# Fitting a minibinder to a UPF0033 domain

Greasy side chains favor burial, while charged ones pay a price for leaving water. A binder for this bacterial UPF0033 domain-containing protein has to deal with both, because the site places leucine, methionine and proline close to lysine and aspartate.

Here a helical minibinder of 94 residues meets that surface, and each mutant is built from the current lead and compared with it. All structures and binding outcomes are computer predictions, with nothing measured in a lab.

Target sequence: MGLFSKKTEPAHGAGQSTQAVLPDGTRLVIKQQINCLGDSCPRPQLMTKKALSTAVPGDAFEVLIDNATSMEAIPPMMKDLRSSHLATVRADRCWHVYVRKD

Starting binder: SNSVEAGIALFGELYDLVRRLGRQFGSERLARRLARQVDRFYRRTGASPRRMEREVPRFQRELEERVVRRLGSAEARLAVIYVLMAVYEFLERQ

Co-folded model of the target and the binder:
């Protein structure tokens, strides 16, 4: 927790996760949003790997990426991380990549 | 002196990683090209973490040019990412 900035406004209450609705209608509890805006390859990939390495089965993450090469590289990594790519959603200035620990 | 020793250990891990990636993707050519770039990185840095930090941008550019673009495969791009992640992970601990 700590003090929150407006750029990373937390969910209300300590330890709460956010939720996302994927394009297929699936509701997903997001354990952590991983903000990789402005990052170059391989930092988004490394941050995603780190999050999944300590995750338990079912933990889901939303990765924010504005570098197309990095965004495209996340899905093929998931098998090696015992994880699944659930969706990549284009937003106004970035992509939201949804992954889940298997 | 201890930091250079840690860097030498990283390079050992990088060579092991390169061999595993070659087996994983069924490509001896990929392994050879990656190993050449790891060798160049070693020669430029002497395994010094401080020099490695300065040289990473060049290492990354040369991996893109001499491995990814040369082979043109998704496997080559993924392998390069794995090598770079290992280097970044090491440097973060320094």
């Amino acid at each position: 927790m700590g003090l929150f900035s407006k750029k990373t406004e937390p969910a209300h209450g300590a330890g709460q996760s956010t939720q996302a609705v994927l394009p297929d209608g699936t509701r997903l509890v997001i354990k952590q949003q991983i903000n990789c805006l402005g990052d170059s390859c391989p930092r988004p990939q490394l941050m995603t790997k780190k999050a999944l390495s300590t995750a338990v089965p079912g933990d889901a993450f939303e990765v924010l990426i504005d570098n197309a090469t990095s965004m495209e590289a996340i899905p093929p990594m998931m098998k090696d991380l015992r994880s699944s790519h659930l969706a990549t959603v284009r937003a106004d200035r970035c992509w939201h990549v949804y992954v889940r620990k298997d | 002196s201890n930091s250079v020793e840690a860097g030498i250990a990283l390079f050992g891990e990088l060579y092991d990683l390169v061999r595993r990636l070659g087996r994983q993707f069924g490509s001896e050519r990929l392994a050879r090209r990656l190993a050449r770039q790891v060798d160049r990185f070693y020669r430029r840095t002497g395994a010094s973490p401080r020099r490695m930090e300065r040289e990473v941008p060049r290492f990354q550019r040369e991996l893109e040019e001499r491995v990814v673009r040369r082979l043109g495969s998704a496997e080559a791009r993924l392998a390069v990412i794995y090598v770079l992640m290992a280097v970044y992970e090491f440097l973060e601990r320094q």

The starting binder, our current lead, faces the target mainly with helix 4, helped by helices 1 and 3. Every change is made in the binder.

## Along helix 4

Q: What does R43E+M52I+I81S do? Binder I81 rests against target C41 and Q45, while R43 in binder helix 2 and M52 in helix 3 make no lasting target contact.

A: The mutant ranks worse and is dropped. S81 hydrogen-bonds to target Q45 but gives up C41, and binder R77 gains a salt bridge to target E72. Lost nonpolar contact may outweigh these polar gains, although the other changes could contribute.

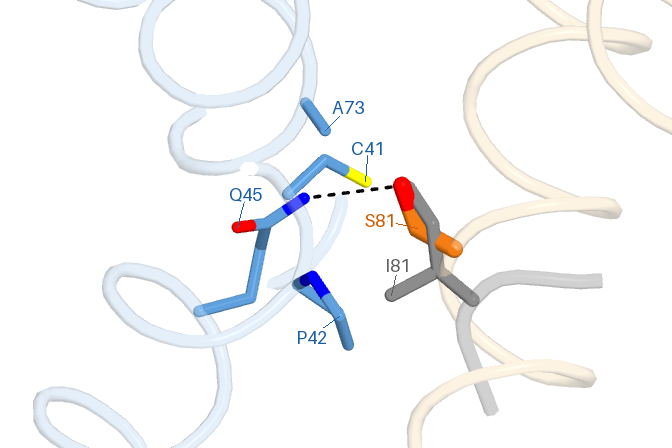
I81S beside target C41, P42 and Q45, with the old side chain gray, the new one orange and target residues blue. Each close-up shows one of several predicted models, with close polar atoms joined by dashes; some don't hold up in repeat predictions, and the text doesn't count them.

Q: Binder E92, near the end of helix 4, forms a salt bridge with target K50. How does E92L fare?

A: It ranks far worse. L92 only grazes target L46 and K50, and binder M85 loses its contact with target L46. Leucine cannot pair with lysine's charge and apparently finds too little nonpolar surface to compensate.

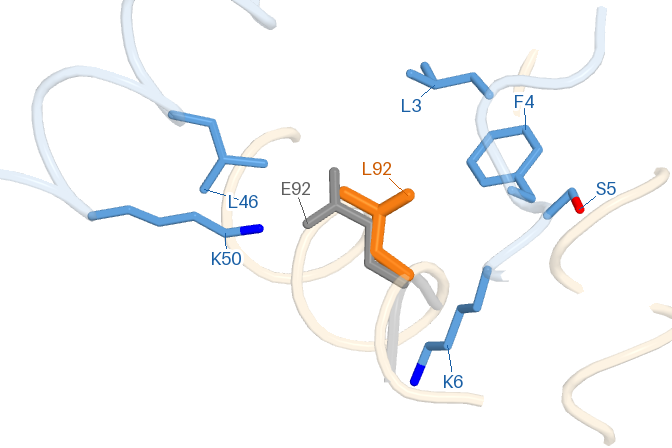
E92L near target L46 and K50, with the old binder laid onto the new pose.

Q: Toward the other end of the helix, binder R77 leans on target T69. What happens with R77F?

A: This mutant ranks better and becomes the current lead. F77 keeps target T69 and also reaches C41 and A73. A flat, nonpolar ring probably covers these small, uncharged residues better than a flexible arginine does.

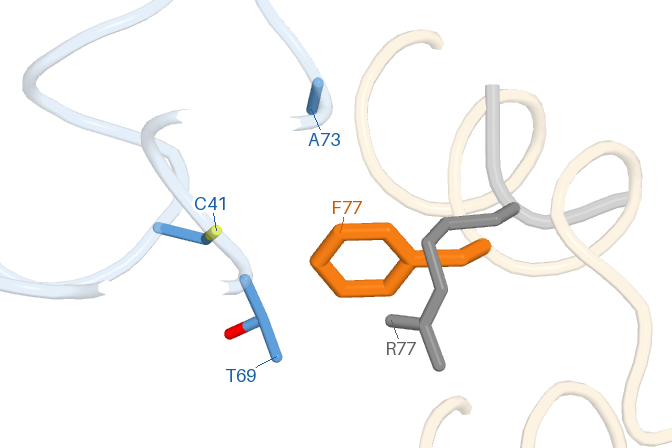
R77F with target C41, T69 and A73.

Q: What about Q24R+F77R+I81S? Q24 in binder helix 1 brushes target D80, F77 covers target C41, T69 and A73, and I81 meets target C41 and Q45.

A: The combination ranks far worse. R24 and R77 form salt bridges with target D80 and E72 respectively, and S81 hydrogen-bonds to target Q45. However, both helix 4 positions let go of target C41, which plausibly costs more than the new bonds return.

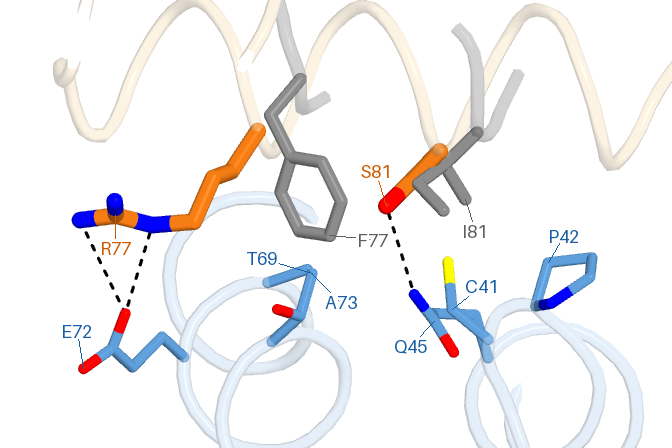
I81S and F77R among target C41, Q45, T69 and E72.

## Helix 2 and the central contacts

Q: Y42 in binder helix 2 has no regular partner on the target. Does Y42E make a difference?

A: It ranks better, so the current lead now carries R77F+Y42E. E42 has no regular partner either, and the contacts do not explain the gain.

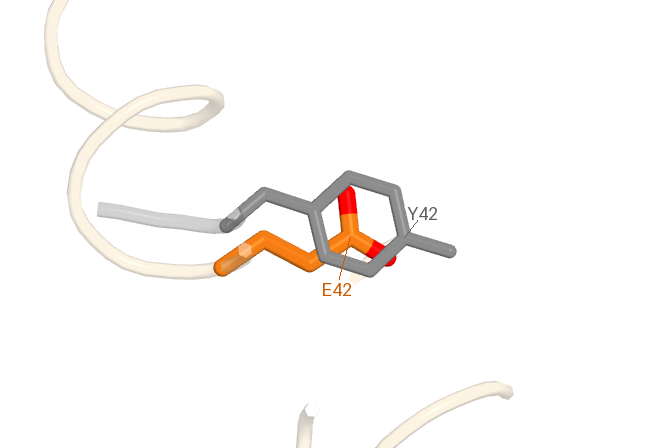
Y42E, with no target residue close enough to be drawn.

Q: How does L78V+E89R+L91V compare? On helix 4, L78 skims target A73, P76 and M77, and L91 has no stable contact. Binder E89 lies against target L46 and K49, forming a salt bridge with the lysine.

A: It ranks far worse, with no reliable placement on the target. Putting a positive arginine opposite target K49 is a likely cause, but its effect cannot be separated from shortening the leucines.

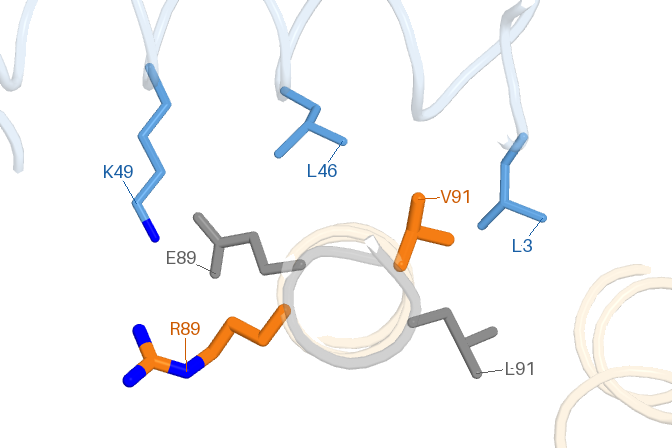
E89R and L91V near target L3, L46 and K49, with the mutant laid onto the earlier design's pose.

Q: Binder Q24 lightly touches target D80, Y82 sits on target M77 and hydrogen-bonds to D80, and Y88 spans target L3, F4 and P42. What comes of Q24Y+Y82H+Y88M?

A: The result is a far worse ranking. Y24 finds no lasting partner, H82 hardly reaches target M77 and D80, and M88 retains only target P42. Binder M85 also slips off target K49. The original tyrosines may supply reach and breadth that their replacements lack.

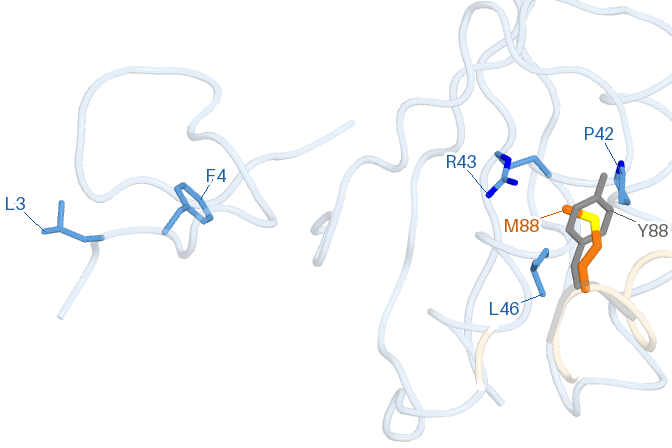
Y88M with target L3, F4, P42 and L46.

Q: Where does L78Q+M85G+Y88I land? Binder M85 nestles among target Q45, L46, K49 and M77. On either side, binder L78 skims target A73, P76 and M77, and binder Y88 covers target L3, F4 and P42.

A: It ranks far worse, and no trustworthy complex emerges. Glycine removes a central side chain and tends to destabilize helices, making M85G a reasonable suspect among the three changes.

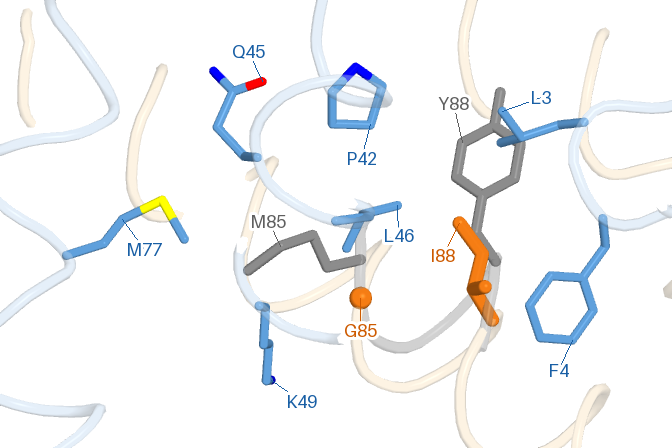
Y88I and M85G with target L3, F4, P42, Q45, L46, K49 and M77.

## Around target C41 and D80

Q: Q60 in binder helix 3 hydrogen-bonds to the backbone of target C41. What is the effect of Q60K?

A: The ranking is essentially unchanged, and the current lead keeps Q60. K60 preserves the backbone bond and adds a hydrogen bond to target S40. Both side chains are hydrogen-bond donors, which may be why either serves.

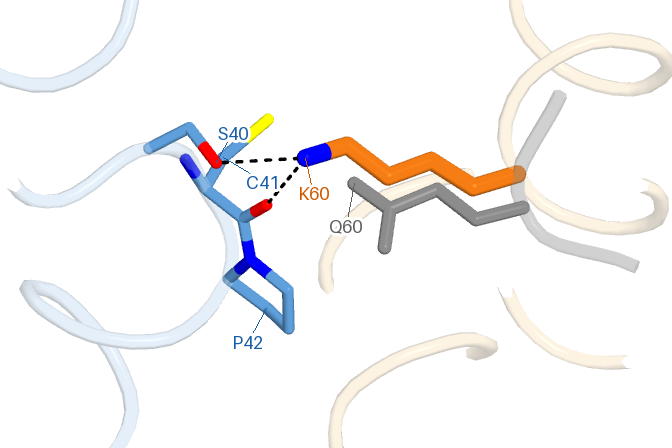
Q60K beside target S40, C41 and P42.

Q: And Q24K+Y82H+Y88V? In the current lead, Q24 brushes target D80, Y82 engages target M77 and D80, and Y88 lies across target L3, F4 and P42.

A: This set ranks far worse. K24 makes a salt bridge with target D80, but H82 loses target M77 and the hydrogen bond, while V88 trades its former partners for target L46. Losing both tyrosines probably outweighs the added charge pair.

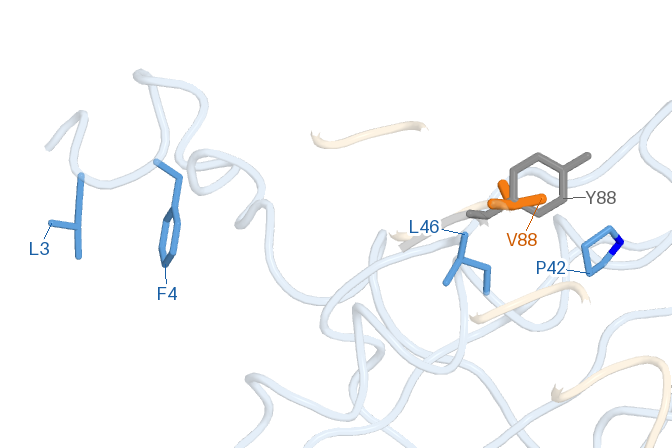
Y88V with target L3, F4, P42 and L46.

Q: Binder F77 covers target C41, T69 and A73. How does F77S rank?

A: Worse than the current lead. S77 makes no consistent contact, and binder E89 no longer nestles against target K49. This single change supports the idea that the ring's nonpolar bulk is useful here.

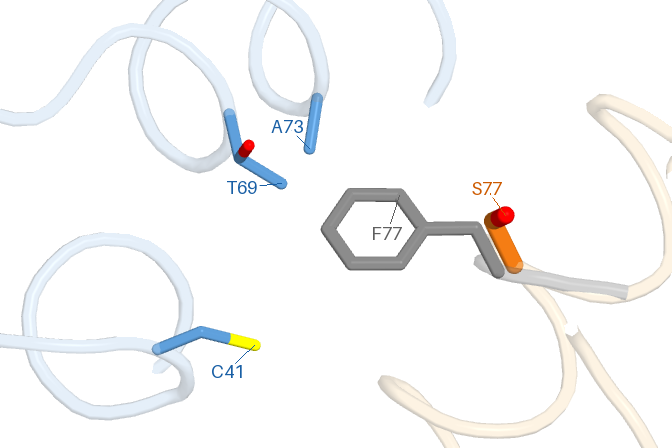
F77S with target C41, T69 and A73.

Q: What does L10F+R20E+Q24K do in helix 1? Binder L10 and R20 have no persistent target contacts, and Q24 just reaches target D80.

A: The mutant ranks better, and all three changes join the current lead. K24 forms a salt bridge with target D80, while F10 and E20 gain no partners. The charge pair, this time with binder Y82 and Y88 intact, is a plausible explanation, though no mutant tests it alone.

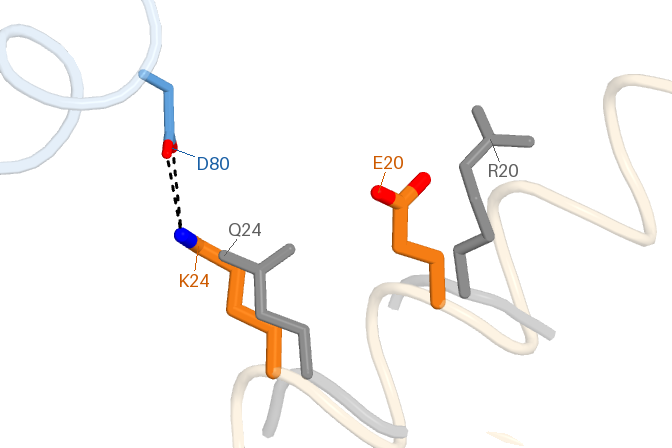
Q24K and R20E with target D80.

## The target's helices and neighboring loops

Q: Binder M85 fits between target Q45, L46, K49 and M77. What follows from M85Q?

A: It ranks far worse and cannot be placed on the target with confidence. Glutamine is close to methionine in size, so polarity is the likely problem: its amide needs hydrogen bonds that leucine and methionine neighbors are poorly equipped to provide.

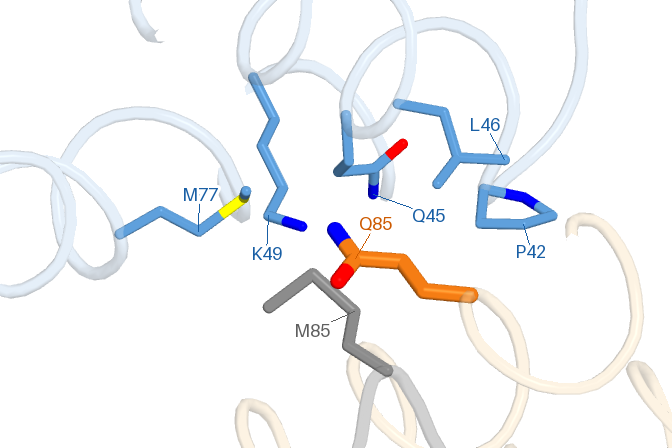
M85Q among target Q45, L46, K49 and M77.

Q: How does E53F+Q60I+F77V fare? E53 in binder helix 3 touches target L3, Q60 bonds to the backbone of target C41, and F77 rests on target C41, T69 and A73.

A: The ranking is far worse, and the binding geometry is uncertain. Isoleucine's side chain cannot hydrogen-bond and valine has less reach than phenylalanine, so support around target C41 may fail. E53F could also play a part.

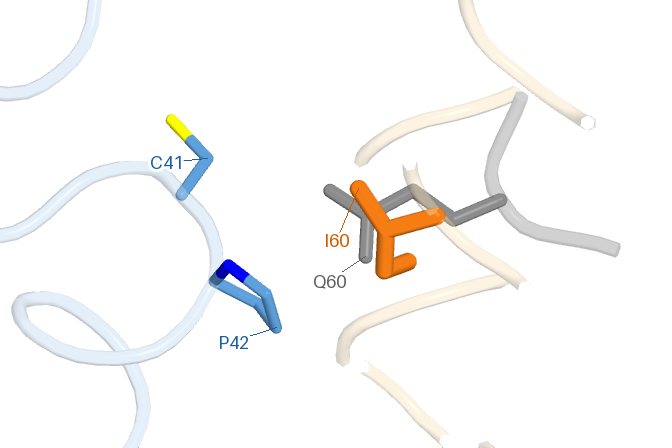
Q60I near target C41 and P42, with the mutant laid onto the earlier design's pose.

Q: Binder F77 meets target C41, T69 and A73, I81 meets target C41 and Q45, and L91 now touches target L3. What happens with F77A+I81S+L91V?

A: This mutant ranks worse. A77 contacts target E72 and A73, S81 hydrogen-bonds to target Q45, and V91 loses its partner. Elsewhere, binder E64 picks up target T69 and binder L84 picks up target C41, but binder Q60 loses its backbone bond and M85 leaves target Q45 and K49. The interface seems to resettle around the smaller side chains without fully compensating.

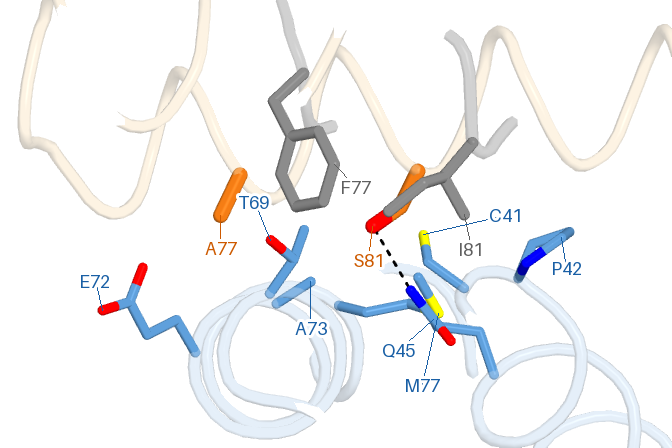
I81S and F77A with target C41, Q45, T69, E72 and A73.

Q: What about A74R+Y82R+A86K, all on helix 4? Neither alanine has a steady partner, while Y82 lies on target M77 and hydrogen-bonds to target D80.

A: It ranks far worse. R74 bonds to the backbone of target E72, and R82 forms a salt bridge with target D80 but leaves M77. The lost aromatic contact may be responsible, as may extra positive charge on a helix that faces target lysines.

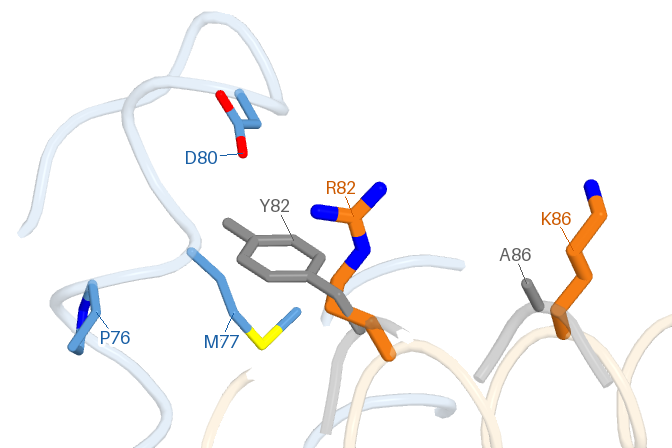
Y82R and A86K with target P76, M77 and D80.

Q: Binder E89 lies against target L46 and pairs with the charge of target K49. How does E89Y compare?

A: Tyrosine ranks far worse, leaving no dependable pose to inspect. Together with the mutant containing E89R, this suggests that the position needs a negative charge, though both replacements are also bulkier.

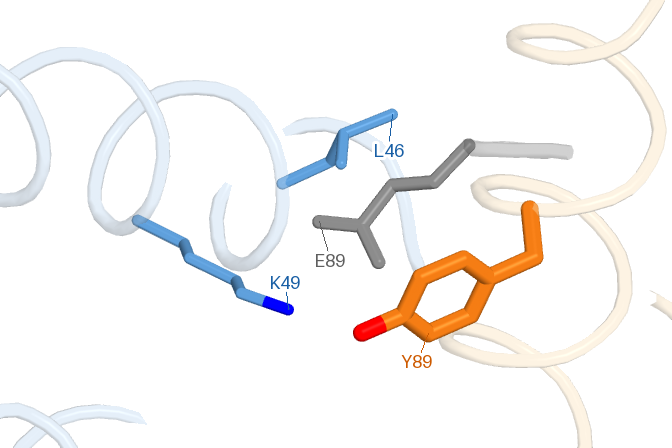
E89Y near target L46 and K49, with the mutant laid onto the earlier design's pose.

## The whole interface

The best design carries L10F+R20E+Q24K+Y42E+R77F. It ranks far better than the start, and its interface is predicted with confidence.

Final binder: SNSVEAGIAFFGELYDLVRELGRKFGSERLARRLARQVDRFERRTGASPRRMEREVPRFQRELEERVVRRLGSAEAFLAVIYVLMAVYEFLERQ

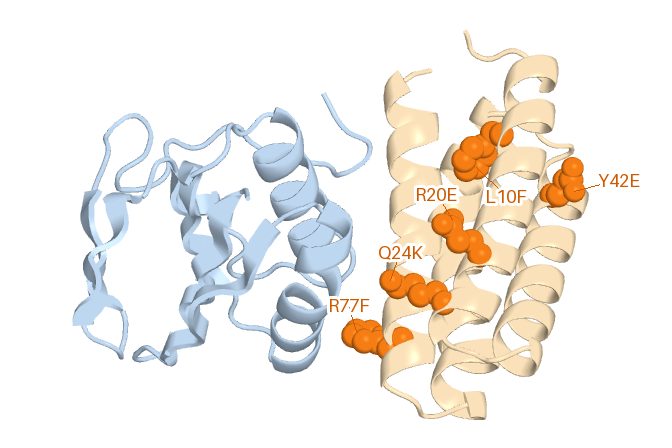
The final complex, with the target pale blue, the binder pale orange and side chains that differ from the start as orange spheres.

The predictions favor a nonpolar stripe along binder helix 4. The clearest evidence is for an aromatic ring at 77, over target C41, T69 and A73, and for methionine at 85, between target L46 and M77. Combined changes also point to keeping a hydrophobic I81 by target C41, Y82 across target M77 and D80, and a broad Y88 against target L3, F4 and P42.

Around that stripe, they favor matched polar partners: acidic side chains at binder 89 and 92 for target K49 and K50, a hydrogen-bond donor at 60 for the backbone of target C41, and, less certainly, lysine at 24 for target D80.

The changes to avoid, on this computed evidence, are removing those acids and making the stripe smaller or more polar. Mutants that gain salt bridges or hydrogen bonds while giving up the stripe's nonpolar contacts consistently rank worse.